# Nanobody mutations at the surface of a ParE-like toxin

The target is a bacterial ParE-like toxin domain-containing protein from a type II toxin-antitoxin system.

Target sequence: MYEIFLTNTANKSQKKLDKPLRLKIKDSLTQIANDPEGLGEKLTSPLTNIYSHHIKYTGKEFRIAYSIDTDNLIVIVHLIAAHENFYKKLKLLIDR

Starting nanobody, numbered sequentially along the chain: EVQLVESGGGVVQPGRSLRLSCAASGFTISDNVVHWVRQAPGKGLEWIGNIRRTGSTNYNPSLKSLVTISRDDSTNTLYLQMNSLRAEDTAIYYCAKSEFGFFVPGGVDFLDYWGKGTLVTVSS

Structure prediction before any mutation:
Amino acid sequence: MYEIFLTNTANKSQKKLDKPLRLKIKDSLTQIANDPEGLGEKLTSPLTNIYSHHIKYTGKEFRIAYSIDTDNLIVIVHLIAAHENFYKKLKLLIDR
Amino acid sequence: EVQLVESGGGVVQPGRSLRLSCAASGFTISDNVVHWVRQAPGKGLEWIGNIRRTGSTNYNPSLKSLVTISRDDSTNTLYLQMNSLRAEDTAIYYCAKSEFGFFVPGGVDFLDYWGKGTLVTVSS
């Protein structure tokens, strides 16, 4: 079972969401920890080695971007955001 | 049942060192990510650091030079060594863990199991 590490950006973004959505996100992260390669969709270039998992909530779609450190058994959560600006925000985080 | 019991607190003079213990039961400490957190009077919770299953440690950057986290797998016990104690280190010290191995840098948002805490008072 993988450990889940949220970056500062990911943690701050999830704290702004309402409690029911935060609970749904926690459940999704627990599922990702059990099967991170099977549950998420692997993104294509230039976002190599990044996975995306989506959640529907109140008619909106939210996405979780994460990478997998198989040597240390850590899932690193980079971003939790609504899909509208997800890839734009993700590219800015990863290019740093 | 998951239990965490802190001990080793008390009144100490500034400049002294102190080692706190956290006895774990109901889970194996080396199979988990376990944390130290403190709360000074009238303040919010402050994450001190953790030790991962691998034995690797992560620390709050503001406390890194003052603290060391270790564990003893044979006694299922987590330790916090604190050096050069100051009045501002007066706090209740807790050990804590998440149910599913979640952690954040500098955060306590996913910590589900907590001890009762042990009080450290740094007073001249």
């Amino acid at each position: 079972m993988y450990e889940i590490f949220l970056t500062n950006t990911a943690n701050k973004s999830q704290k702004k969401l309402d409690k029911p959505l935060r609970l749904k996100i926690k459940d999704s992260l627990t599922q990702i920890a059990n099967d991170p390669e099977g549950l998420g969709e692997k993104l294509t270039s230039p976002l190599t080695n990044i996975y995306s998992h989506h959640i529907k909530y109140t008619g909106k779609e939210f996405r979780i971007a994460y990478s997998i450190d198989t040597d240390n058994l850590i899932v690193i959560v980079h971003l939790i955001a609504a899909h509208e600006n997800f890839y734009k925000k993700l590219k800015l985080l990863i290019d740093r | 049942e998951v239990q965490l019991v802190e001990s080793g607190g008390g009144v100490v003079q500034p400049g002294r060192s102190l080692r706190l213990s956290c006895a774990a039961s109901g889970f194996t400490i080396s199979d988990n990510v376990v944390h130290w957190v403190r709360q000074a009077p009238g303040k919010g919770l402050e994450w001190i650091g953790n030790i991962r299953r691998t034995g690797s440690t992560n620390y709050n950057p503001s406390l890194k030079s003052l603290v060391t986290i270790s564990r003893d797998d044979s006694t299922n016990t987590l330790y916090l060594q604190m050096n050069s104690l100051r009045a501002e280190d007066t706090a209740i010290y807790y050990c804590a863990k998440s149910e599913f191995g979640f952690f954040v840098p500098g955060g306590v948002d996913f910590l589900d199991y907590w001890g009762k805490g042990t009080l450290v008072t740094v007073s001249s």

All structures and binding effects described here are predicted by computation; none has been measured in a laboratory.

## 1. Glutamine in place of Arg52

With glutamine in place of Arg52, in the nanobody's CDR2, the modelled interaction gets weaker. The arginine forms a salt bridge with target Glu3, hydrogen-bonds to the backbone of target Asn72 and rests against target Ile74. The mutant cannot be placed reliably on the target, but losing the positive charge is a likely cost. The starting design remains the incumbent, the best design so far.

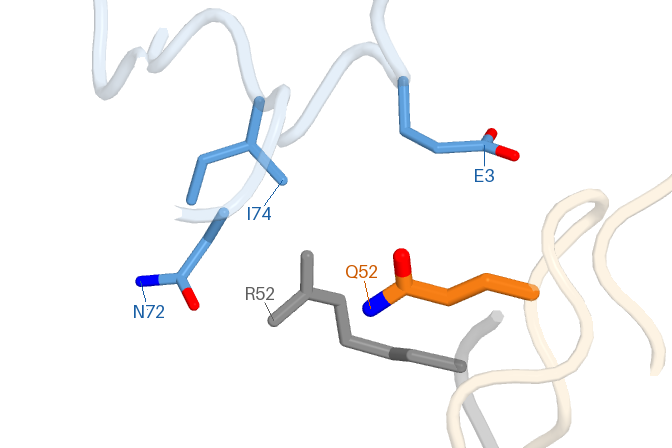
Glutamine (orange) in place of Arg52 (gray), with target Glu3, Asn72 and Ile74 in blue. Each close-up shows one of several predicted models, with close polar atoms joined by dashes; the description keeps to bonds found in a majority of the models.

## 2. Isoleucine in place of Phe102

Isoleucine in place of Phe102, in CDR3, is predicted to improve binding. The phenylalanine touches Ile4 on a target strand and Lys26, Leu29 and Thr30 on a target helix; isoleucine keeps only Ile4 and Leu29. A compact aliphatic group may fit better between these hydrophobic residues, even though it reaches less of the target. This mutant becomes the incumbent.

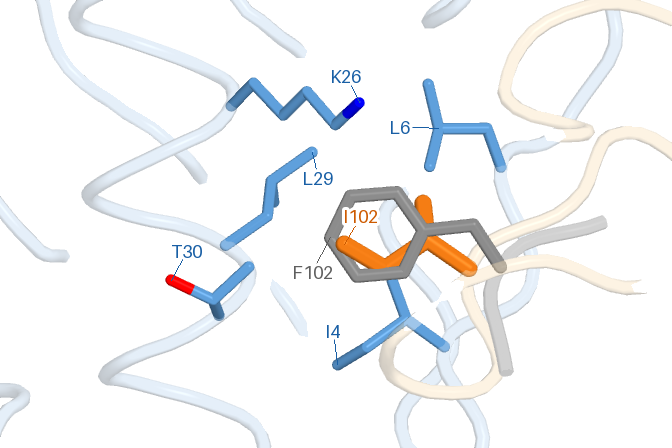
Isoleucine in place of Phe102, with target Ile4, Leu6, Lys26, Leu29 and Thr30.

## 3. Isoleucine in place of Phe100

Isoleucine in place of Phe100, also in CDR3, leaves predicted binding about the same. The smaller side chain retains contact with target Thr30 and gives up target Met1, suggesting that the Met1 contact matters little here. The incumbent keeps Phe100.

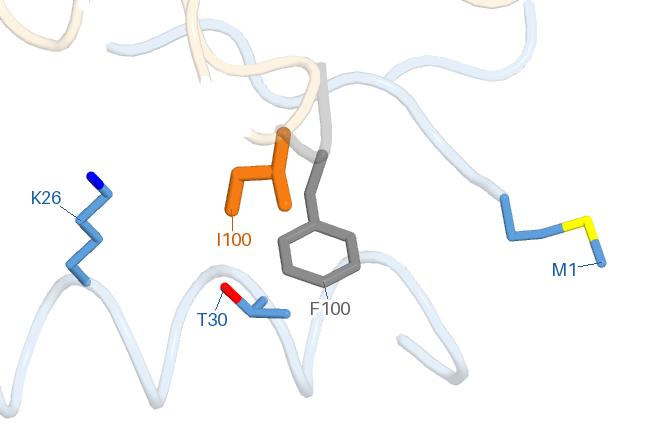
Isoleucine in place of Phe100, with target Met1, Lys26 and Thr30.

## 4. Alanine in place of Arg52

Alanine in place of Arg52 is predicted to destabilize the complex severely. A methyl group can supply neither the salt bridge to target Glu3 nor the hydrogen bond to target Asn72. No dependable structure emerges, so this explanation rests on the arginine's contacts alone. The mutation is dropped.

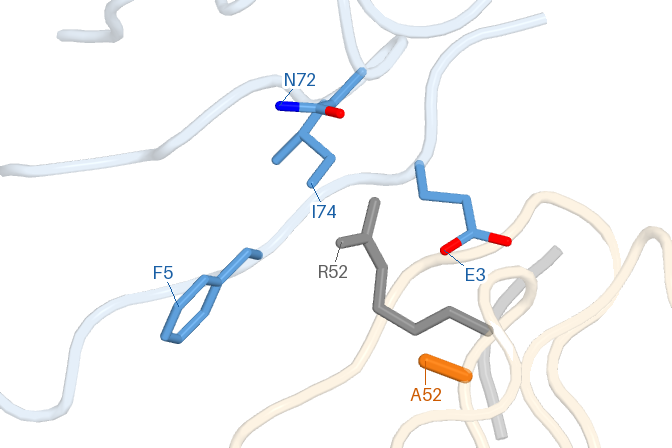
Alanine in place of Arg52, with target Glu3, Phe5, Asn72 and Ile74.

## 5. Lysine in place of Gly101, leucine in place of Val104

With lysine in place of Gly101 and leucine in place of Val104, both in CDR3, the modelled interaction gets much weaker. In the incumbent, Gly101 makes a backbone hydrogen bond with target Ile4, and Val104 touches target Asn11. Either larger side chain might disturb the loop, but the mutant's placement is uncertain and the effects cannot be separated. Neither mutation is kept.

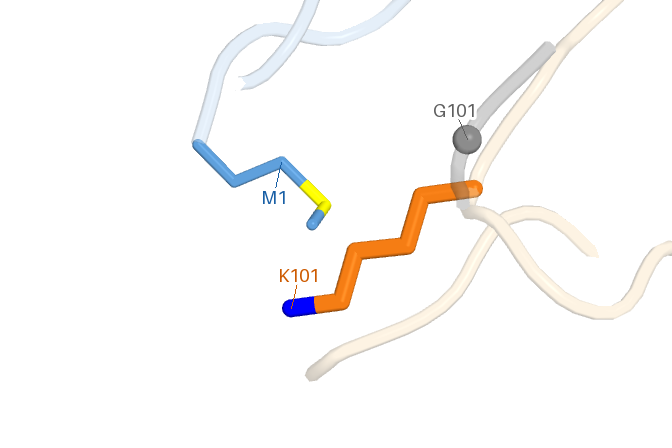
Lysine in place of Gly101, with target Met1.

## 6. Methionine in place of both Arg52 and Ile102

Methionine in place of both Arg52 and Ile102 is predicted to impair binding greatly, and the incumbent stands. Methionine cannot reproduce the arginine's charge pairing with target Glu3, and it may fit target Ile4 and Leu29 differently from isoleucine. There is no trustworthy bound arrangement to inspect, though earlier mutants suggest that losing Arg52 could suffice.

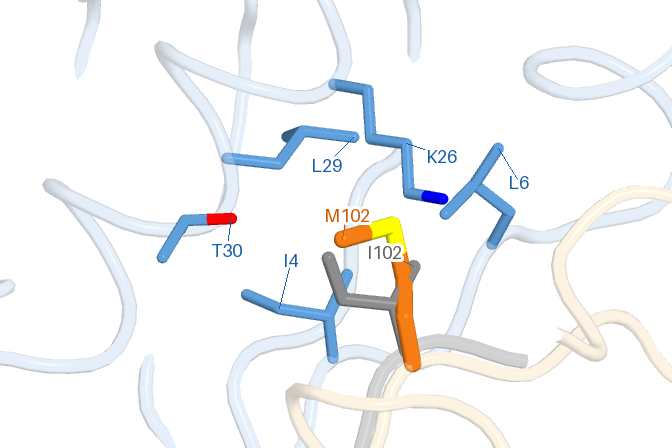
Methionine in place of Ile102, with target Ile4, Leu6, Lys26, Leu29 and Thr30.

## 7. Asparagine in place of Phe110

Asparagine in place of Phe110, in CDR3, makes the modelled interaction far weaker. The ring lies against target Leu6, Gln14 and Lys26, spanning strand and helical surfaces. A small polar amide probably cannot cover that patch, although the mutant's own contacts are unresolved. Phe110 stays.

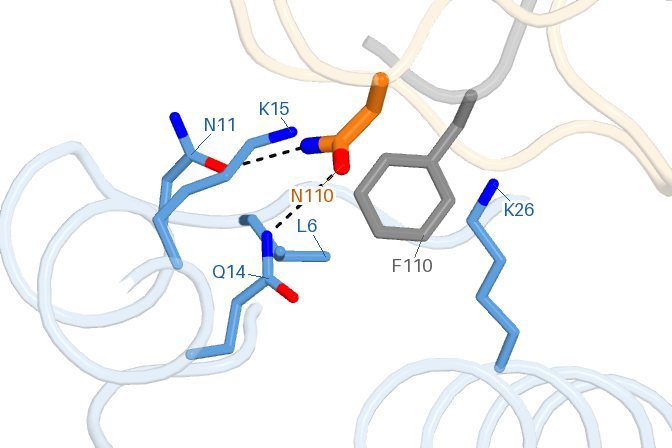
Asparagine in place of Phe110, with target Leu6, Asn11, Gln14, Lys15 and Lys26.

## 8. Tryptophan in place of Arg53

Tryptophan in place of Arg53, in CDR2, is predicted to destabilize the complex greatly. This arginine also forms a salt bridge with target Glu3, and it hydrogen-bonds to the backbone of target Met1. Lost charge and added bulk are both plausible causes, with no reliable mutant complex to distinguish them. The incumbent is unchanged.

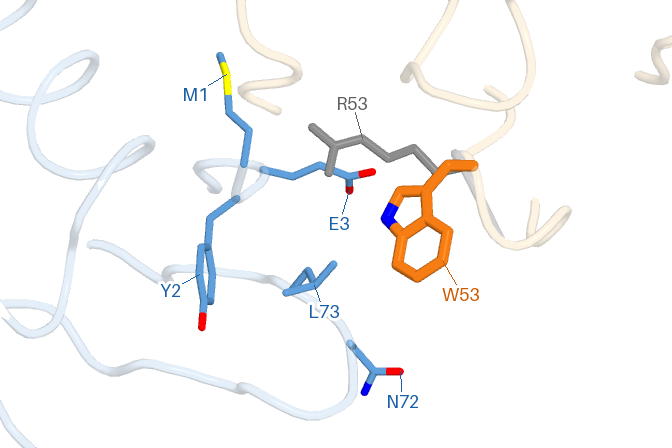
Tryptophan in place of Arg53, overlaid on the earlier design's pose, with target Met1, Tyr2, Glu3, Asn72 and Leu73.

## 9. Lysine in place of Val33

With lysine in place of Val33, in CDR1, the modelled interaction gets much weaker. Valine sits against target Glu3, so a positive charge might seem attractive. However, binder Arg52 and Arg53 already pair with that glutamate, and lysine may crowd or repel them. Where the mutant would sit is unclear, and Val33 is retained.

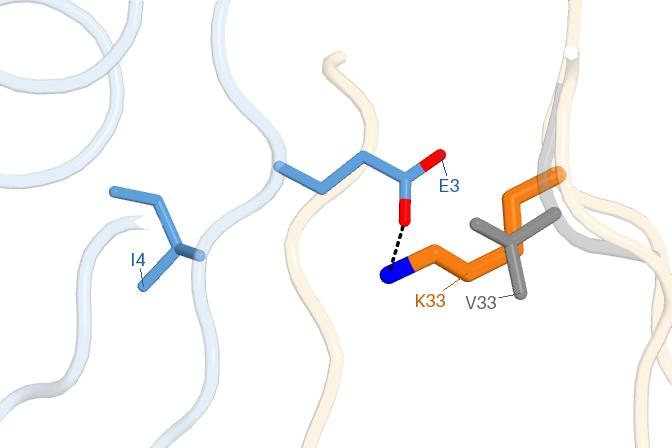
Lysine in place of Val33, with target Glu3 and Ile4.

## 10. Methionine in place of Pro105

Methionine in place of Pro105, in CDR3, is predicted to stabilize the complex greatly. Both residues contact target Phe5, so a change of partner does not explain the gain. Methionine may mould itself better to the ring, or removing proline may relax the backbone. The mutant takes over as incumbent.

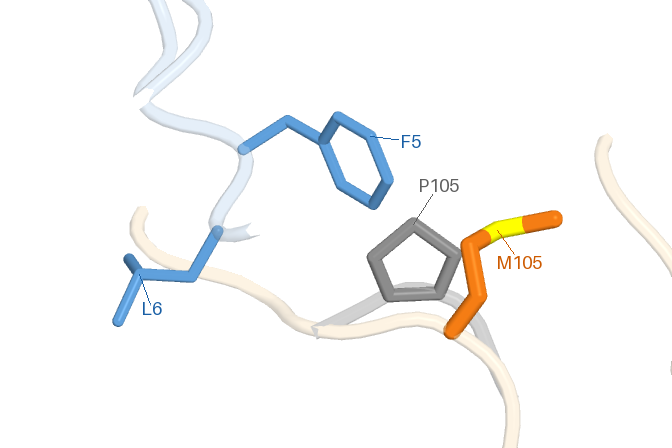
Methionine in place of Pro105, with target Phe5 and Leu6.

## 11. Tyrosine in place of Met105

Tyrosine in place of Met105 is predicted to impair binding. It still touches target Phe5, and binder Val104 even gains contact with target Leu6, so the contacts offer no clear cause. Perhaps a rigid aromatic ring fits here less well than an aliphatic chain. The incumbent keeps methionine.

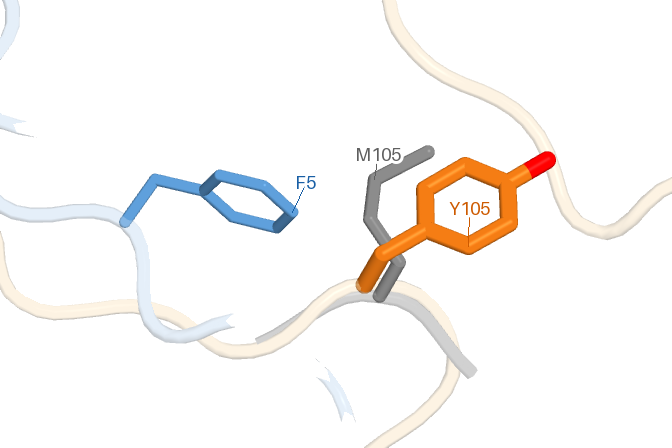
Tyrosine in place of Met105, with target Phe5.

## 12. Asparagine in place of Gly101, isoleucine in place of Met105

With asparagine in place of Gly101 and isoleucine in place of Met105, the modelled interaction gets stronger. Asn101 preserves the backbone hydrogen bond with target Ile4 and adds packing against target Glu3, while Ile105 maintains contact with target Phe5. Either mutation or both could be responsible. They enter the incumbent together, joining Ile102.

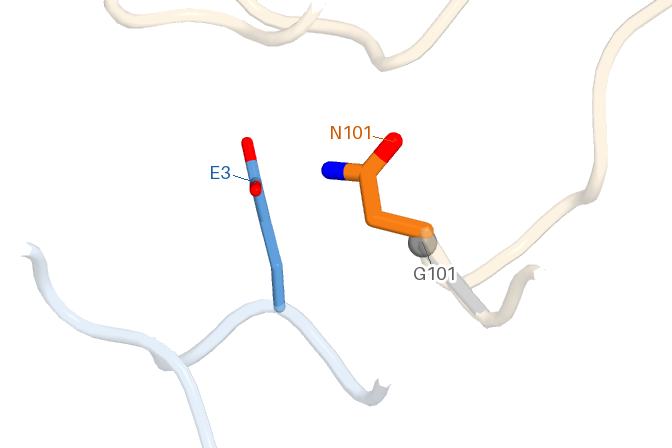
Asparagine in place of Gly101, with target Glu3.

## 13. Tyrosine in place of Ile105

Tyrosine in place of Ile105 is predicted to destabilize the complex. Contact with target Phe5 again persists. Tyrosine has now lost to both methionine and isoleucine, which suggests that this aromatic target residue is better served by an aliphatic partner. Ile105 stays.

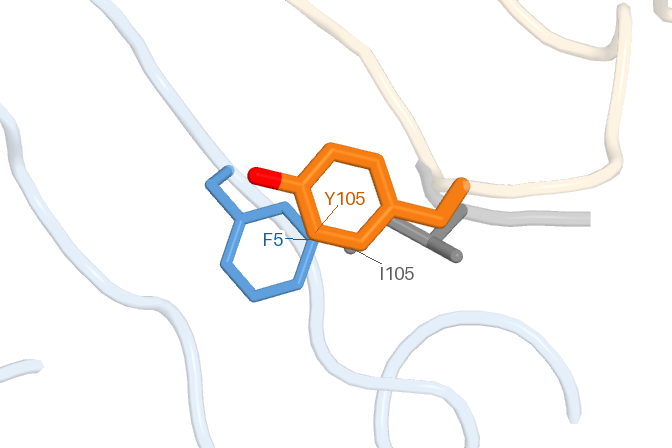
Tyrosine in place of Ile105, with target Phe5.

## 14. Asparagine in place of Arg52, leucine in place of Ile102

Asparagine in place of Arg52, combined with leucine in place of Ile102, makes the modelled interaction far weaker. Leucine preserves the hydrophobic character facing target Ile4 and Leu29, whereas asparagine removes a charge beside target Glu3. The latter is the likelier cause, but the mutations are not separated and the bound geometry is uncertain. Both are discarded.

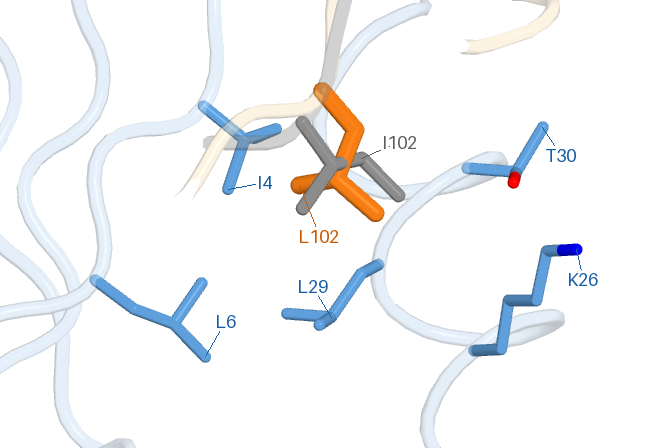
Leucine in place of Ile102, with target Ile4, Leu6, Lys26, Leu29 and Thr30.

## 15. Isoleucine in place of Phe100

Isoleucine in place of Phe100, in the current incumbent, is predicted to impair binding severely. Either side chain touches target Thr30, but the mutant loses the contact between binder Asn101 and target Glu3. The same mutation is about neutral in mutant 3, which has Gly101 and Pro105, so the ring may now help position its neighbour. A mutation's effect can depend on the surrounding sequence. Phe100 is retained.

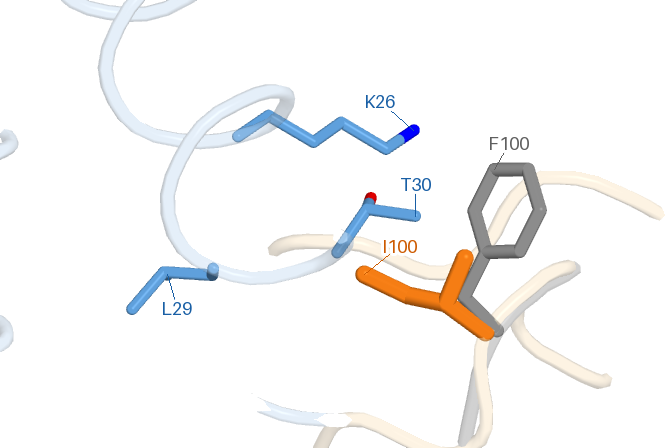
Isoleucine in place of Phe100, with target Lys26, Leu29 and Thr30.

## 16. Asparagine in place of Arg52, leucine in place of Val104

Together, asparagine in place of Arg52 and leucine in place of Val104 are predicted to destabilize the complex greatly. Asn52 makes no lasting contact, giving up target Glu3 and Asn72, while Leu104 still meets target Asn11. Binder Phe103 loses its packing against target Ile4 and Ile74, as does binder Asp109 against target Lys15. Binder Ile105 gains packing and a backbone hydrogen bond with target Leu6, apparently too little to compensate. The incumbent holds.

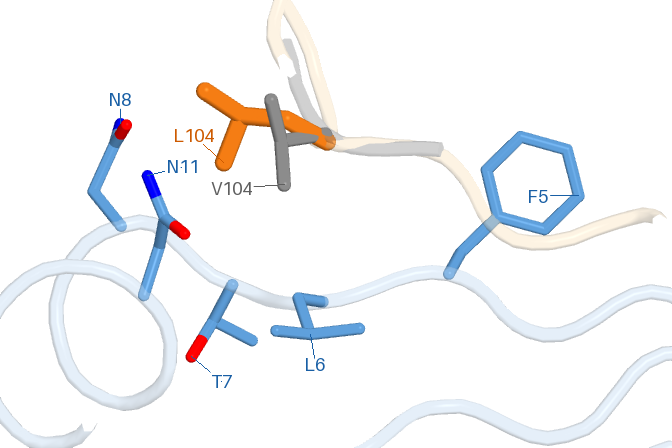
Leucine in place of Val104, with target Phe5, Leu6, Thr7, Asn8 and Asn11.

## 17. Tyrosine in place of Asp109

With tyrosine in place of Asp109, in CDR3, the modelled interaction gets weaker. Aspartate hydrogen-bonds to target Asn11 and lies against target Lys15, forming a salt bridge; tyrosine instead leans on target Arg22. Binder Val104 gains target Leu6, while binder Phe110 loses target Gln14. The new packing seems a poor exchange for matched polar contacts, and Asp109 stays.

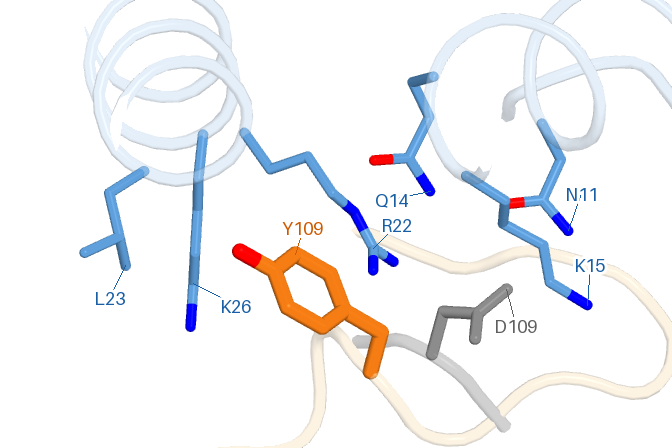
Tyrosine in place of Asp109, with target Asn11, Gln14, Lys15 and Arg22.

## 18. Phenylalanine in place of Ile102, glycine in place of Phe110

Phenylalanine in place of Ile102 with glycine in place of Phe110 is predicted to impair binding greatly. Glycine abandons target Leu6, Gln14, Lys26 and Leu29, although Phe102 reaches all but Gln14. Binder Arg53 gains a hydrogen bond to the backbone of target Tyr2, binder Phe100 shifts from target Thr30 to Lys26, and binder Asn101 and Phe103 lose some packing. A ring at 102 apparently cannot replace the one at 110. Neither mutation is carried forward.

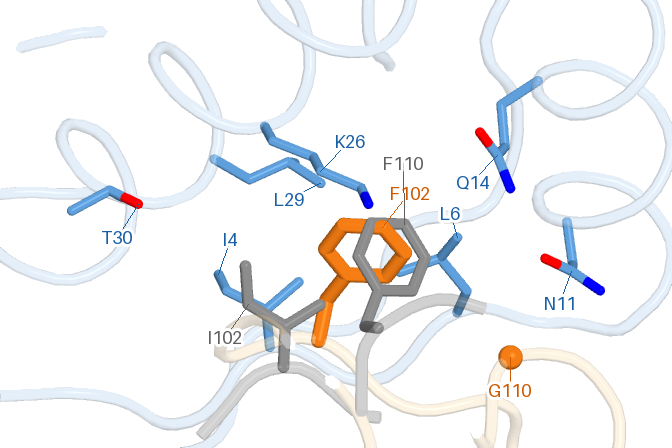
Phenylalanine in place of Ile102 and glycine in place of Phe110, with target Ile4, Leu6, Gln14, Lys26 and Leu29.

## 19. Tyrosine in place of Asn101, asparagine in place of Val104

With tyrosine in place of Asn101 and asparagine in place of Val104, the modelled interaction gets much weaker. Tyr101 adds contact with target Met1, and Asn104 trades target Asn11 for Phe5 and Leu6. Meanwhile, binder Ile102 leaves target Leu29, and hydrogen bonds vanish between the backbones of binder Phe103 and target Leu6 and between binder Asp109 and target Asn11. Either mutation may be unseating the loop, and the incumbent stands.

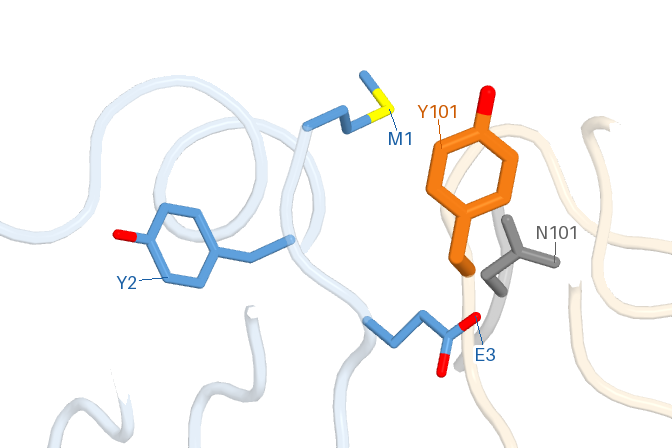
Tyrosine in place of Asn101, with target Met1, Tyr2 and Glu3.

## What this target wants from a binder

The best design of the series is mutant 12, predicted to bind far better than the start. It carries asparagine in place of Gly101, isoleucine in place of Phe102 and isoleucine in place of Pro105.

Final sequence: EVQLVESGGGVVQPGRSLRLSCAASGFTISDNVVHWVRQAPGKGLEWIGNIRRTGSTNYNPSLKSLVTISRDDSTNTLYLQMNSLRAEDTAIYYCAKSEFNIFVIGGVDFLDYWGKGTLVTVSS

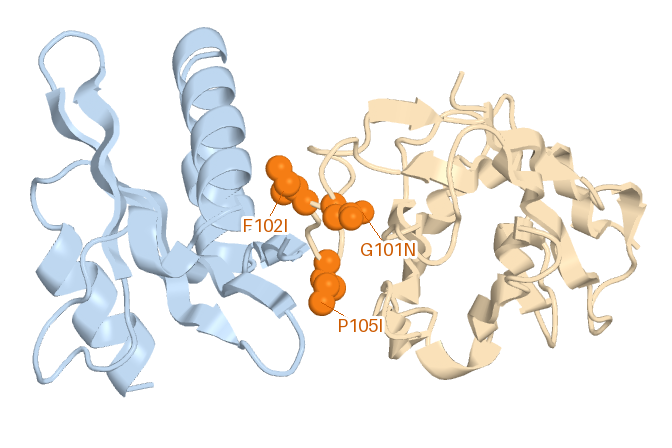
The final complex, with the target pale blue, the binder pale orange and the side chains that differ from the start as orange spheres.

Around target Glu3, the predictions favor arginines at binder positions 52 and 53, with a small, neutral valine at 33. Opposite the target's helical lysines, they favor Asp109 beside Lys15. Binder Asp112 pairs similarly with target Lys26, though no mutant tests it.

In CDR3, the favored arrangement has the backbones of Asn101 and Phe103 hydrogen-bonded to the target strand bearing Ile4 and Leu6. Hydrophobic side chains surround this pairing: aromatic Phe100 on target Thr30, compact Ile102 between target Ile4 and Leu29, an aliphatic residue at 105 on target Phe5, and aromatic Phe110 across target Leu6, Gln14, Lys26 and Leu29.

The predictions argue against replacing either CDR2 arginine, adding lysine at 33, removing the ring at 110 or, in the final loop, at 100, and putting tyrosine at 105 or 109. Proline at 105 is also disfavored. Valine is the prudent choice at 104, although its replacements appear only alongside other mutations.